# Notebook: Nanobody Substitutions on a Lysine-Rich Helical Face of a DUF4423 Protein

The target is a DUF4423 domain-containing protein from unclassified Bdellovibrionales. The binder is a nanobody, numbered here sequentially along the chain. Structures and outcomes alike are computed: each verdict on binding is a prediction resting on a modelled interface, not a measurement.

Target sequence: MRDGILVIERMVLESLFKKEKNLMEMERDTGLDAGILKNILSNFMMDNLIKYQRGIYSLNKNEIMGKLKKINDKKQIKEEVSELFTSMINEYFKKIEPDKKNVDLKVRKIWLTPSEEKIFNTYLINLDTFMKNIEQDRKIHPKNEKLKEKKVFIWGATDYSTIANGCLQAI

Starting nanobody: QVQLVETGGGLVQPGGSLRLSCTASGFSSLVYYLTWYRQAPGKQRELVAVISVSDDGTNYTDSVRGRFTISRDNTKNMVYLQMNSLKPEDTAVYYCNVSPDESWGQGTQVTVSS

A model of the two together, with the target as the first chain:
């Protein structure tokens, strides 16, 4: 028995946290294939985490609430973030037509003065603030435009020596 | 470390409303869910409401469904619990939390009494 959940399983769980729904709605919300969805849902039903009634999938509310500690602990979060980064890296290196590439990945190693570091950190804060403002504005003023795709952004910055030392400890 | 401060508790009559607020400072950890818990005297702390940070999906324990609403303001790092149609059995200390492995705040007392 697995102690945690995979990113794809988290997607299904998040979709049902939003609202109970039928399979077609879940396909639309997650973008996952129906076969994959049915497999994940079947496993969640076997674990008593979800219910199915009259075509509607819903969370088994007390069971899922009791599991939140396990599926939200630091070890689980670390593993899921690692899974996401690995998937993004693999997607970037897929051989597809250049104009159809849907992943951008950049690695920059740069010396900064203290004042340049301050300015750089301000740009990072502004990027985060921009995304937070989009999320908040969406709640107040729903757009008329159809939302096409849920986007994933992963970014971070730290000292190169810190990361390099971390690699020395890895096997 | 995340520091959590709950406010908005108080004394209210049955059928009344309160809005709890939680300020989460030190937002350095990755978080999938923000939660409200409550602990009544002599009882274990129970999970009341949860909101997913990815798309604001929510869930509630059965005793509060339809009466309580969890929400958040990402720009202010705030989590809210709107409590309507309050009942004496809702009397408890209410705590917000970003992960069960993290520190807890002092909580805010909600007392529903005629």
């Amino acid at each position: 028995m697995r102690d945690g959940i995979l990113v794809i399983e988290r997607m299904v769980l998040e979709s049902l946290f939003k609202k109970e729904k039928n399979l077609m709605e879940m396909e639309r919300d997650t973008g996952l294939d129906a076969g994959i969805l049915k497999n994940i849902l079947s496993n969640f039903m076997m674990d008593n985490l979800i219910k199915y009634q009259r075509g509607i999938y819903s969370l088994n509310k007390n069971e899922i609430m009791g599991k939140l500690k396990k599926i939200n602990d630091k070890k689980q979060i670390k593993e899921e973030v690692s899974e996401l980064f690995t998937s993004m890296i693999n997607e970037y290196f897929k051989k597809i037509e250049p104009d159809k590439k849907n992943v951008d990945l950049k690695v920059r190693k740069i010396w900064l003065t203290p004042s340049e570091e301050k300015i750089f950190n301000t740009y990072l804060i502004n990027l985060d603030t921009f995304m937070k403002n989009i999320e908040q504005d969406r709640k107040i003023h729903p757009k008329n435009e159809k939302l096409k795709e849920k986007k994933v952004f992963i970014w971070g910055a730290t000292d190169y020596s810190t990361i390099a030392n971390g690699c020395l400890q890895a096997i | 470390q995340v520091q959590l401060v709950e406010t908005g508790g108080g004394l209210v009559q049955p059928g009344g409303s309160l809005r709890l607020s939680c300020t989460a400072s030190g937002f350095s950890s990755l978080v999938y869910y923000l939660t409200w818990y409550r602990q009544a005297p002599g009882k274990q702390r129970e999970l009341v409401a949860v909101i997913s940070v990815s798309d604001d999906g929510t869930n509630y324990t059965d005793s509060v469904r339809g009466r309580f609403t969890i929400s958040r303001d990402n720009t202010k790092n705030m989590v809210y619990l709107q409590m309507n149609s309050l009942k004496p059995e809702d009397t408890a200390v209410y705590y917000c939390n970003v992960s069960p492995d993290e520190s807890w705040g002092q909580g805010t007392q909600v007392t529903v009494s005629s």

The site poses a mixed chemical problem. Target helices present greasy side chains (Phe17, Met65, Leu68, Ile77, Val81) among many lysines (Lys18, Lys61, Lys69, Lys74, Lys132, Lys139), with acids such as Glu14 and Glu135 scattered between them. A binder must bury the greasy part while placing its charges with care. In the starting model, CDR1 of the nanobody lay over the greasy patch, CDR2 reached both greasy and charged residues, and framework residues met the helix around Lys132 to Lys139. In each trial below, a mutant is compared with the parent, the best design up to that point.

## p.Tyr32Gln/p.Tyr33Asn

Both substitutions fell in CDR1. In the parent, Tyr32 lay against target Arg10 and Ile77, and Tyr33 against Phe17, Leu68 and Asn72. The mutant carried a predicted loss, and the parent was kept. The model gave no reliable placement for Gln32 or Asn33. A likely reason is that two polar amides replaced two aromatic rings over a largely greasy patch, though the pair cannot be separated.

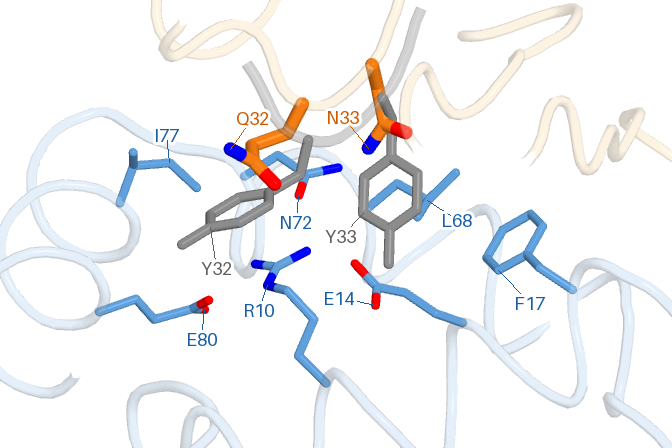
p.Tyr32Gln/p.Tyr33Asn in CDR1, with target residues Arg10, Phe17, Leu68, Asn72 and Ile77; old side chains are gray, new ones orange and target residues blue. Each close-up shows one of several predicted models, with close polar atoms joined by dashes; the text follows the consensus of the predictions, so the two can differ.

## p.Tyr32Gly/p.Thr58Asn

This mutant removed the Tyr32 side chain, with its contacts to target Arg10 and Ile77, and changed Thr58 in CDR2, which only grazed Phe17. The double substitution was disfavored by the calculation, so neither change was carried forward. Neither new residue could be placed with confidence. Glycine has no side chain to cover Ile77, which may account for part of the loss; the share due to Asn58 is unknown.

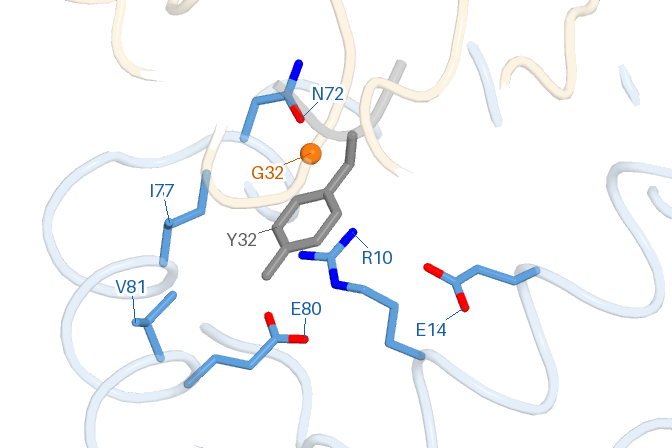
p.Tyr32Gly in CDR1, with target residues Arg10, Glu14, Asn72, Ile77, Glu80 and Val81.

## p.Gly57Gln/p.Thr58Asn/p.Asp101Lys

Gly57 and Thr58 in CDR2 made slight contacts with target Phe17, and Gly57 also with Lys18. Asp101 in CDR3 came lightly near Lys74. The triple mutant was predicted to be badly damaging, and the parent stood. None of the three new residues had a dependable position. Lys101 would bring a positive charge towards a lysine where an acid had been, a plausible contributor, but the trial does not isolate it.

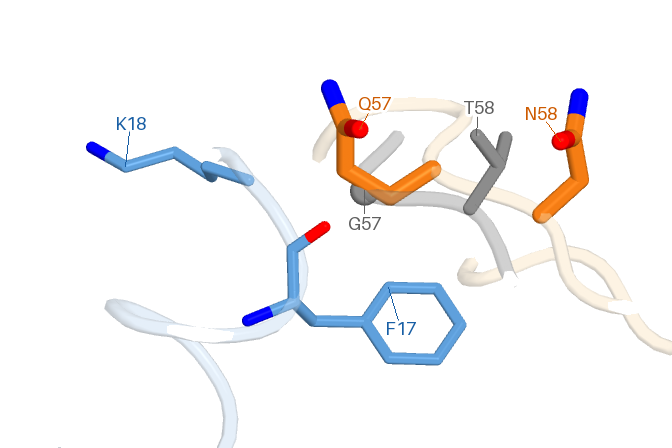
p.Gly57Gln/p.Thr58Asn in CDR2, with target residues Phe17 and Lys18.

## p.Ser54Asp

Ser54, in CDR2, touched target Glu14 and Lys150 only lightly. Its substitution by aspartate was predicted to be tolerated, with essentially no change, and was not adopted. Asp54 formed a salt bridge with Lys150 but also sat close to Glu14, an acid like itself. The attraction and the repulsion may roughly have cancelled.

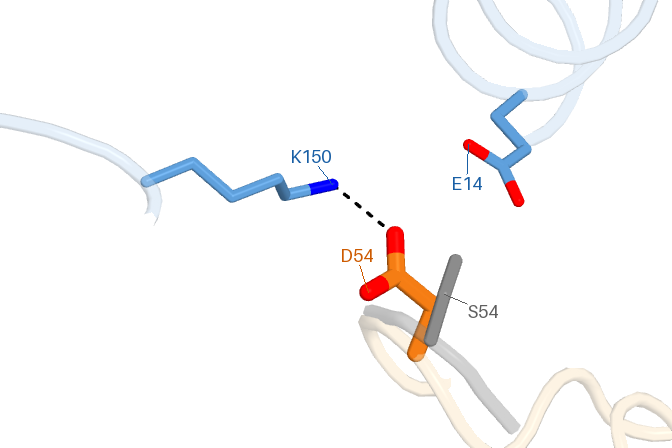
p.Ser54Asp in CDR2, with target residues Glu14 and Lys150.

## p.Leu30Ile/p.Tyr33Leu

Two CDR1 positions changed together. Leu30 rested on target Ile77 and Val81; Tyr33 on Phe17, Leu68 and Asn72. The modelled interface improved, and the mutant became the parent, carrying Ile30 and Leu33 forward. Ile30 touched Ile77 and Val81 more lightly than leucine had, while Leu33 kept Leu68 and Asn72 but gave up Phe17. The contacts do not explain the gain, since they thinned rather than grew. A smaller greasy residue at 33 may simply fit better, but the two changes were not separated.

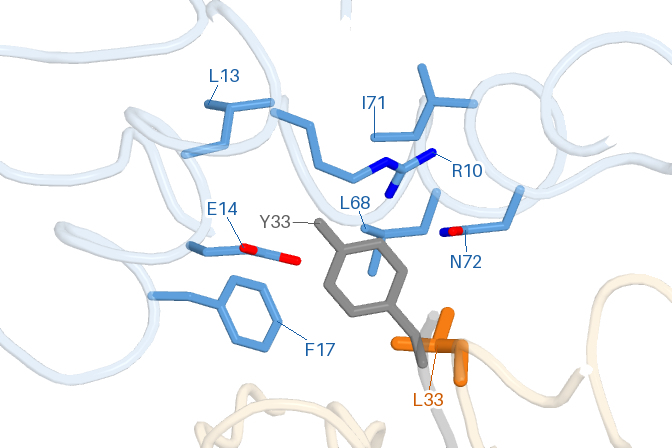
p.Tyr33Leu in CDR1, with target residues Arg10, Phe17, Leu68, Ile71 and Asn72.

## p.Asp56Tyr/p.Ser99Lys

Asp56, in CDR2, held a salt bridge with target Lys139. Ser99, in CDR3, lay against Asn72. Replacing both brought a large predicted loss, and the mutant was dropped. Neither Tyr56 nor Lys99 was placed reliably. Tyrosine cannot replace aspartate's negative charge opposite Lys139, which probably hurt, while the effect of Lys99 remains unresolved.

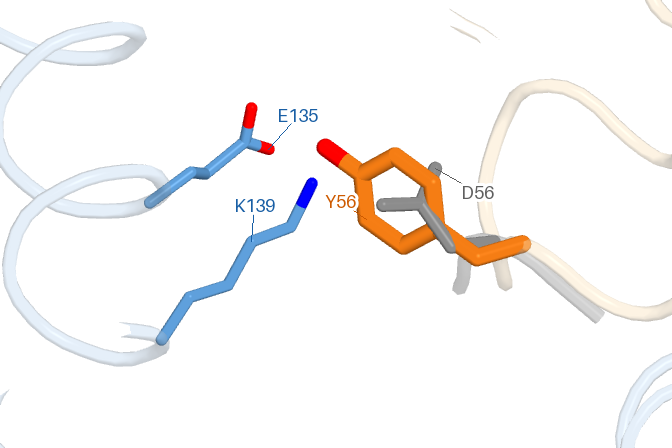
p.Asp56Tyr in CDR2, with target residues Glu135 and Lys139.

## p.Asp55Glu

Asp55, in CDR2, made only light contact with target Glu14 and Lys18. Lengthening it by one carbon to glutamate was predicted to be advantageous, and Glu55 joined the parent. The new side chain lay against Lys18 and formed salt bridges with both Lys18 and Lys150. Neighboring Ser54 also came to rest on Glu14 and hydrogen-bonded to Lys150. As the only substitution here, it can take the credit: the longer acid probably reaches the two lysines better.

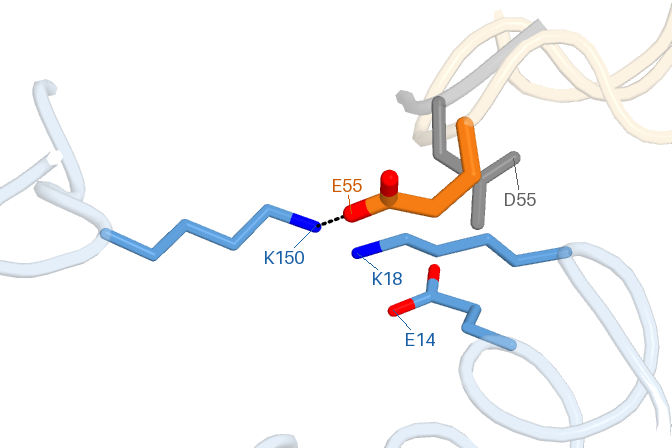
p.Asp55Glu in CDR2, with target residues Glu14, Lys18 and Lys150.

## p.Ser54Leu

With Glu55 in place, Ser54 rested on target Glu14 and hydrogen-bonded to Lys150. Putting leucine there was predicted to be harmful, and Ser54 was retained. Leu54 merely skimmed Glu14, and the hydrogen bond was gone. Glu55 also moved close to Glu14, acid beside acid. Leucine cannot hydrogen-bond through its side chain, so it is likely a poor partner for this charged corner.

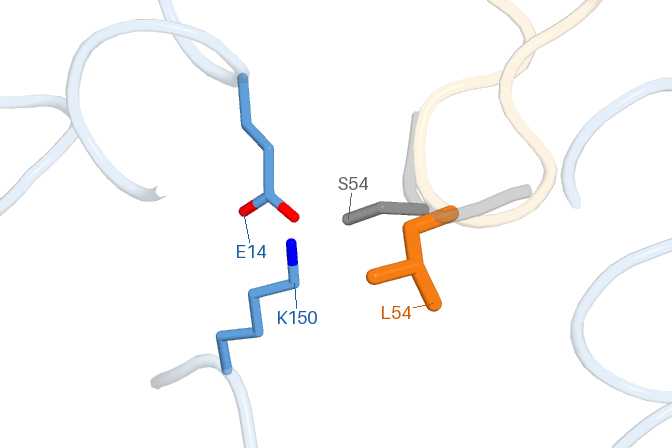
p.Ser54Leu in CDR2, with target residues Glu14 and Lys150.

## p.Ser52Leu/p.Ser54Asp/p.Glu102Asp

Ser52 in CDR2 and Glu102 in CDR3 had no steady target contact; Ser54 still met target Glu14 and Lys150. The triple mutant showed a predicted gain and became the parent, carrying Leu52, Asp54 and Asp102 forward. Leu52 covered Phe17, Asp54 formed a salt bridge with Lys150 despite lying near Glu14, and Asp102 formed one with Lys69. Pro100 also met Asp73. New greasy and charge-paired contacts fit the improvement, but the trial cannot rank the three.

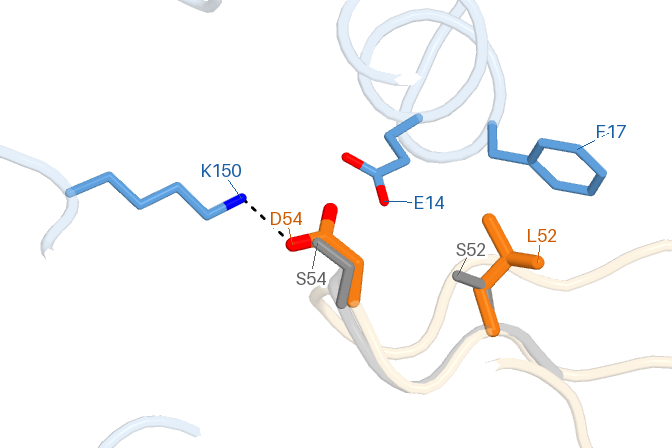
p.Ser52Leu/p.Ser54Asp in CDR2, with target residues Glu14, Phe17 and Lys150.

## p.Val31Thr/p.Gly57Leu/p.Pro100Ala

Val31 in CDR1 had no steady target contact, Gly57 in CDR2 grazed target Phe17, and Pro100 in CDR3 lay against Asp73, Lys74 and Ile77. Together the substitutions were disfavored by the calculation, and the parent remained. Leu57 did gain Phe17 and Lys18, but Ala100 touched its surroundings only lightly and lost Asp73, while Glu55 no longer lay against Lys18. The smaller alanine may cover less of the target, though three changes are mixed here.

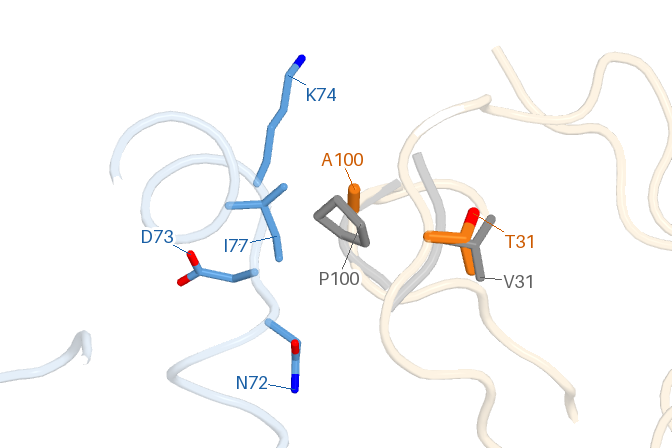
p.Val31Thr/p.Pro100Ala in CDR1 and CDR3, with target residues Asn72, Asp73, Lys74 and Ile77.

## p.Leu33Phe

Leu33, in CDR1, sat on target Leu68 and Asn72. Swapping it for phenylalanine gave a large predicted loss, and Leu33 stayed. Phe33 kept both contacts, so its own contacts do not explain the result. Elsewhere, Asp54 lost its contact with Glu14, Thr75 with Lys132 and Pro100 with Asp73. One inference is that the bulkier ring shifts neighboring parts of the interface.

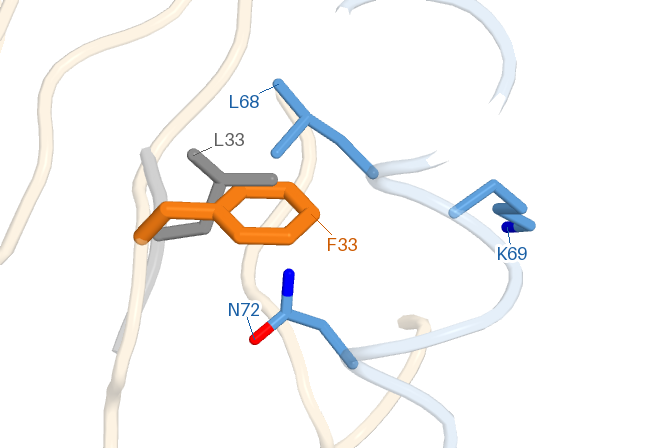
p.Leu33Phe in CDR1, with target residues Leu68, Lys69 and Asn72.

## p.Ile30Phe/p.Asp54Ala/p.Asp56Asn

Ile30 in CDR1 lightly touched target Ile77 and Val81. In CDR2, Asp54 paired with Lys150 beside Glu14, and Asp56 paired with Lys139. The mutant was predicted to be damaging and was not kept. Phe30 rested more fully on Ile77 and Val81, but Ala54 and Asn56 lost their salt bridges, and Glu55 lost its own with Lys18. Fewer opposite-charge pairs plausibly outweighed the added greasy contact; no single substitution can be blamed.

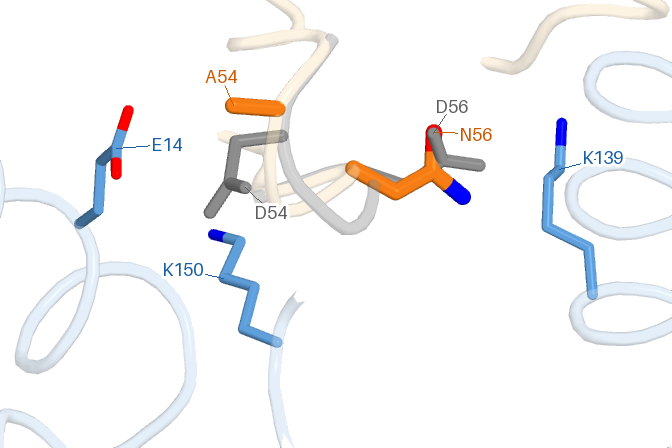
p.Asp54Ala/p.Asp56Asn in CDR2, with target residues Glu14, Lys139 and Lys150.

## p.Pro100Ala

This trial changed Pro100 alone, the CDR3 residue resting on target Asp73, Lys74 and Ile77. The modelled interface deteriorated sharply, and proline was retained. Ala100 kept Ile77 and gained a backbone hydrogen bond with Asn72, but lost Asp73 and Lys74. The salt bridge from Asp102 to Lys69 also disappeared. Alanine's smaller side chain probably offers too little surface here.

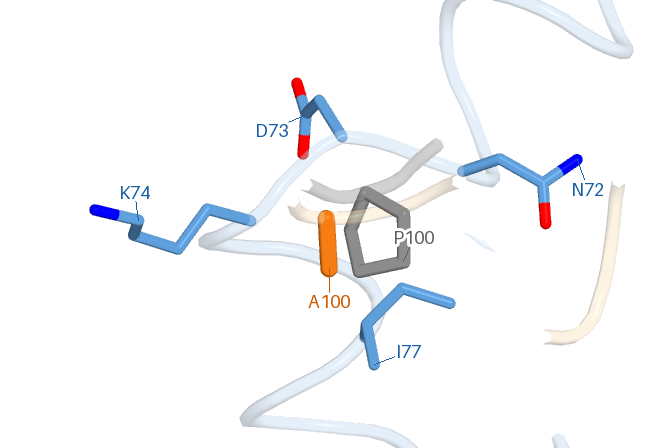
p.Pro100Ala in CDR3, with target residues Asn72, Asp73, Lys74 and Ile77.

## p.Tyr32Leu/p.Asn97Asp/p.Asp102Gly

Tyr32 in CDR1 lay on target Arg10 and Ile77. In CDR3, Asn97 came lightly near Lys69, and Asp102 held a salt bridge with that same lysine. The calculation strongly disfavored the mutant, which was set aside. Leu32 kept Ile77 but lost Arg10, while Asp97 and Gly102 had no steady target contact. Loss of the charge pair at Lys69 is a likely factor, alongside an unmeasured share from the missing aromatic ring.

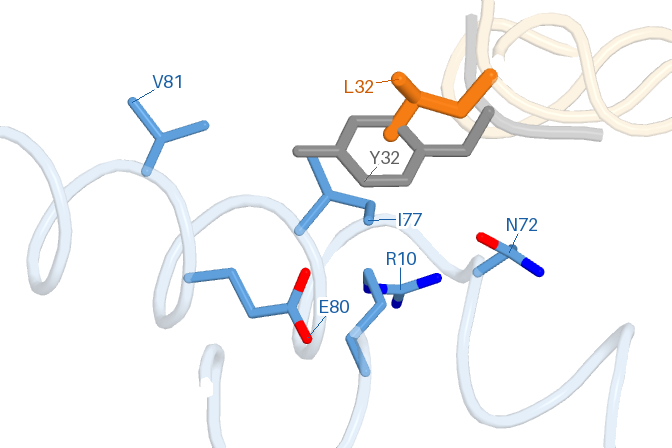
p.Tyr32Leu in CDR1, with target residues Arg10, Asn72, Ile77, Glu80 and Val81.

## p.Gly57Leu/p.Pro100Ala

Here Gly57, grazing target Phe17, and Pro100, resting on Asp73, Lys74 and Ile77, changed without the Val31 substitution. The result was a predicted loss, and the parent was unchanged. Leu57 again covered Phe17 and Lys18, yet Ala100 made only faint contacts, and Asp102 lost its salt bridge with Lys69. Extra greasy cover from CDR2 apparently did not make up for what was lost elsewhere.

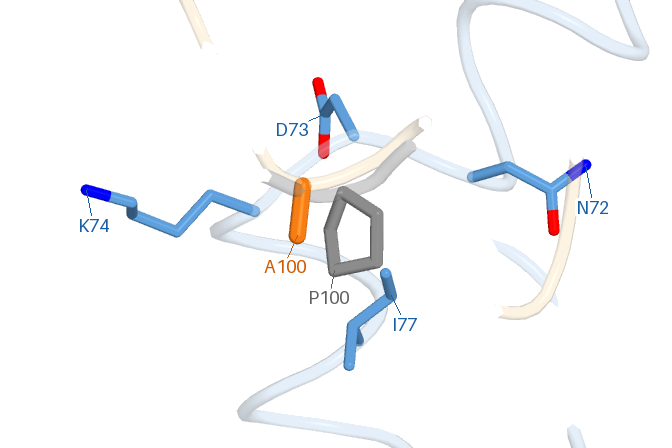
p.Pro100Ala in CDR3, from the mutant that also carries p.Gly57Leu, with target residues Asn72, Asp73, Lys74 and Ile77.

## p.Val31Thr/p.Pro100Ala

Val31 had no steady target contact, while Pro100 kept its place on target Asp73, Lys74 and Ile77. The pair was predicted to be harmful and was not carried forward. Thr31 still met nothing steadily, and Ala100 held only Ile77. The reduced contact at 100 is the likelier cause, since position 31 gained and lost none.

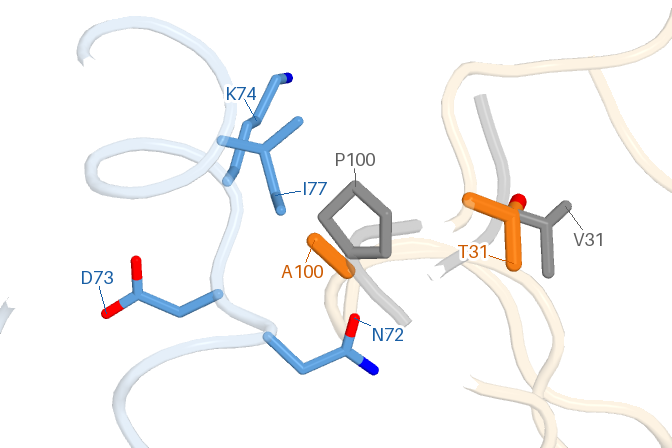
p.Val31Thr/p.Pro100Ala in CDR1 and CDR3, with target residues Asn72, Asp73, Lys74 and Ile77.

## p.Ile30Leu/p.Leu33Arg/p.Asn59Ser

In CDR1, Ile30 touched target Ile77 and Val81 lightly, and Leu33 sat on Leu68 and Asn72. In CDR2, Asn59 lay on Lys61 and Met65, its side chain hydrogen-bonded to the backbone of Lys61. The triple mutant brought a large predicted loss, leaving the parent in place. No new residue was placed reliably. Arginine's charge is probably a poor match for Leu68, but the trial does not isolate it.

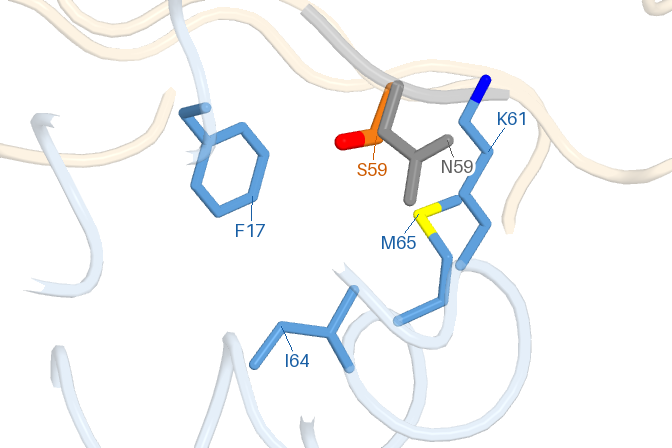
p.Asn59Ser in CDR2, laid onto the earlier design's pose, with target residues Phe17, Lys61, Ile64 and Met65.

## The final design

The best design was the parent from p.Ser52Leu/p.Ser54Asp/p.Glu102Asp. It differs from the start by Ile30, Leu33, Leu52, Asp54, Glu55 and Asp102, and was ranked far better than the start, with a confidently predicted interface.

Final nanobody: QVQLVETGGGLVQPGGSLRLSCTASGFSSIVYLLTWYRQAPGKQRELVAVILVDEDGTNYTDSVRGRFTISRDNTKNMVYLQMNSLKPEDTAVYYCNVSPDDSWGQGTQVTVSS

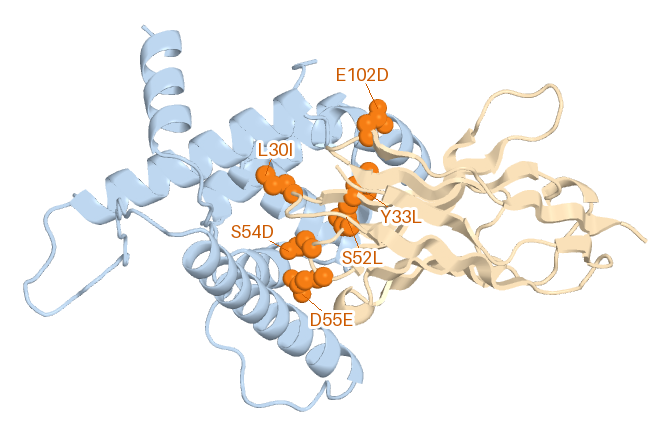
The whole final complex, with the target in pale blue, the binder in pale orange and the side chains that differ from the start as orange spheres.

## What this target wants from a binder

The predictions favor a greasy center ringed by well-placed acids. In CDR1, they favor tyrosine at 32, against Arg10 and Ile77; glutamine, glycine and leucine all lost, though always alongside other changes. At 33 they favor leucine against Leu68 and Asn72. Phenylalanine failed there on its own, and asparagine and arginine failed in combinations. Leucine's gain came together with Ile30, so its own share is uncertain.

In CDR2, glutamate at 55 has the clearest support, reaching Lys18 and Lys150 where aspartate did not. Aspartate at 56 suits Lys139; tyrosine and asparagine there appeared only in losing combinations. Position 54 calls for a polar or acidic residue near Lys150: aspartate was neutral alone in the starting design and later part of a winning trio, while leucine was harmful. Leu52 over Phe17 arrived in that same trio, so its value is likely but unproven.

In CDR3, proline at 100 is favored against Asp73, Lys74 and Ile77, since alanine lost alone and in every combination. An acid at 102 can pair with Lys69, though its benefit was never isolated.

What to avoid, on these predictions, is trimming Pro100, enlarging Leu33 to phenylalanine, or giving up acids that face lysines. Acids also need care near Glu14, where like charges meet.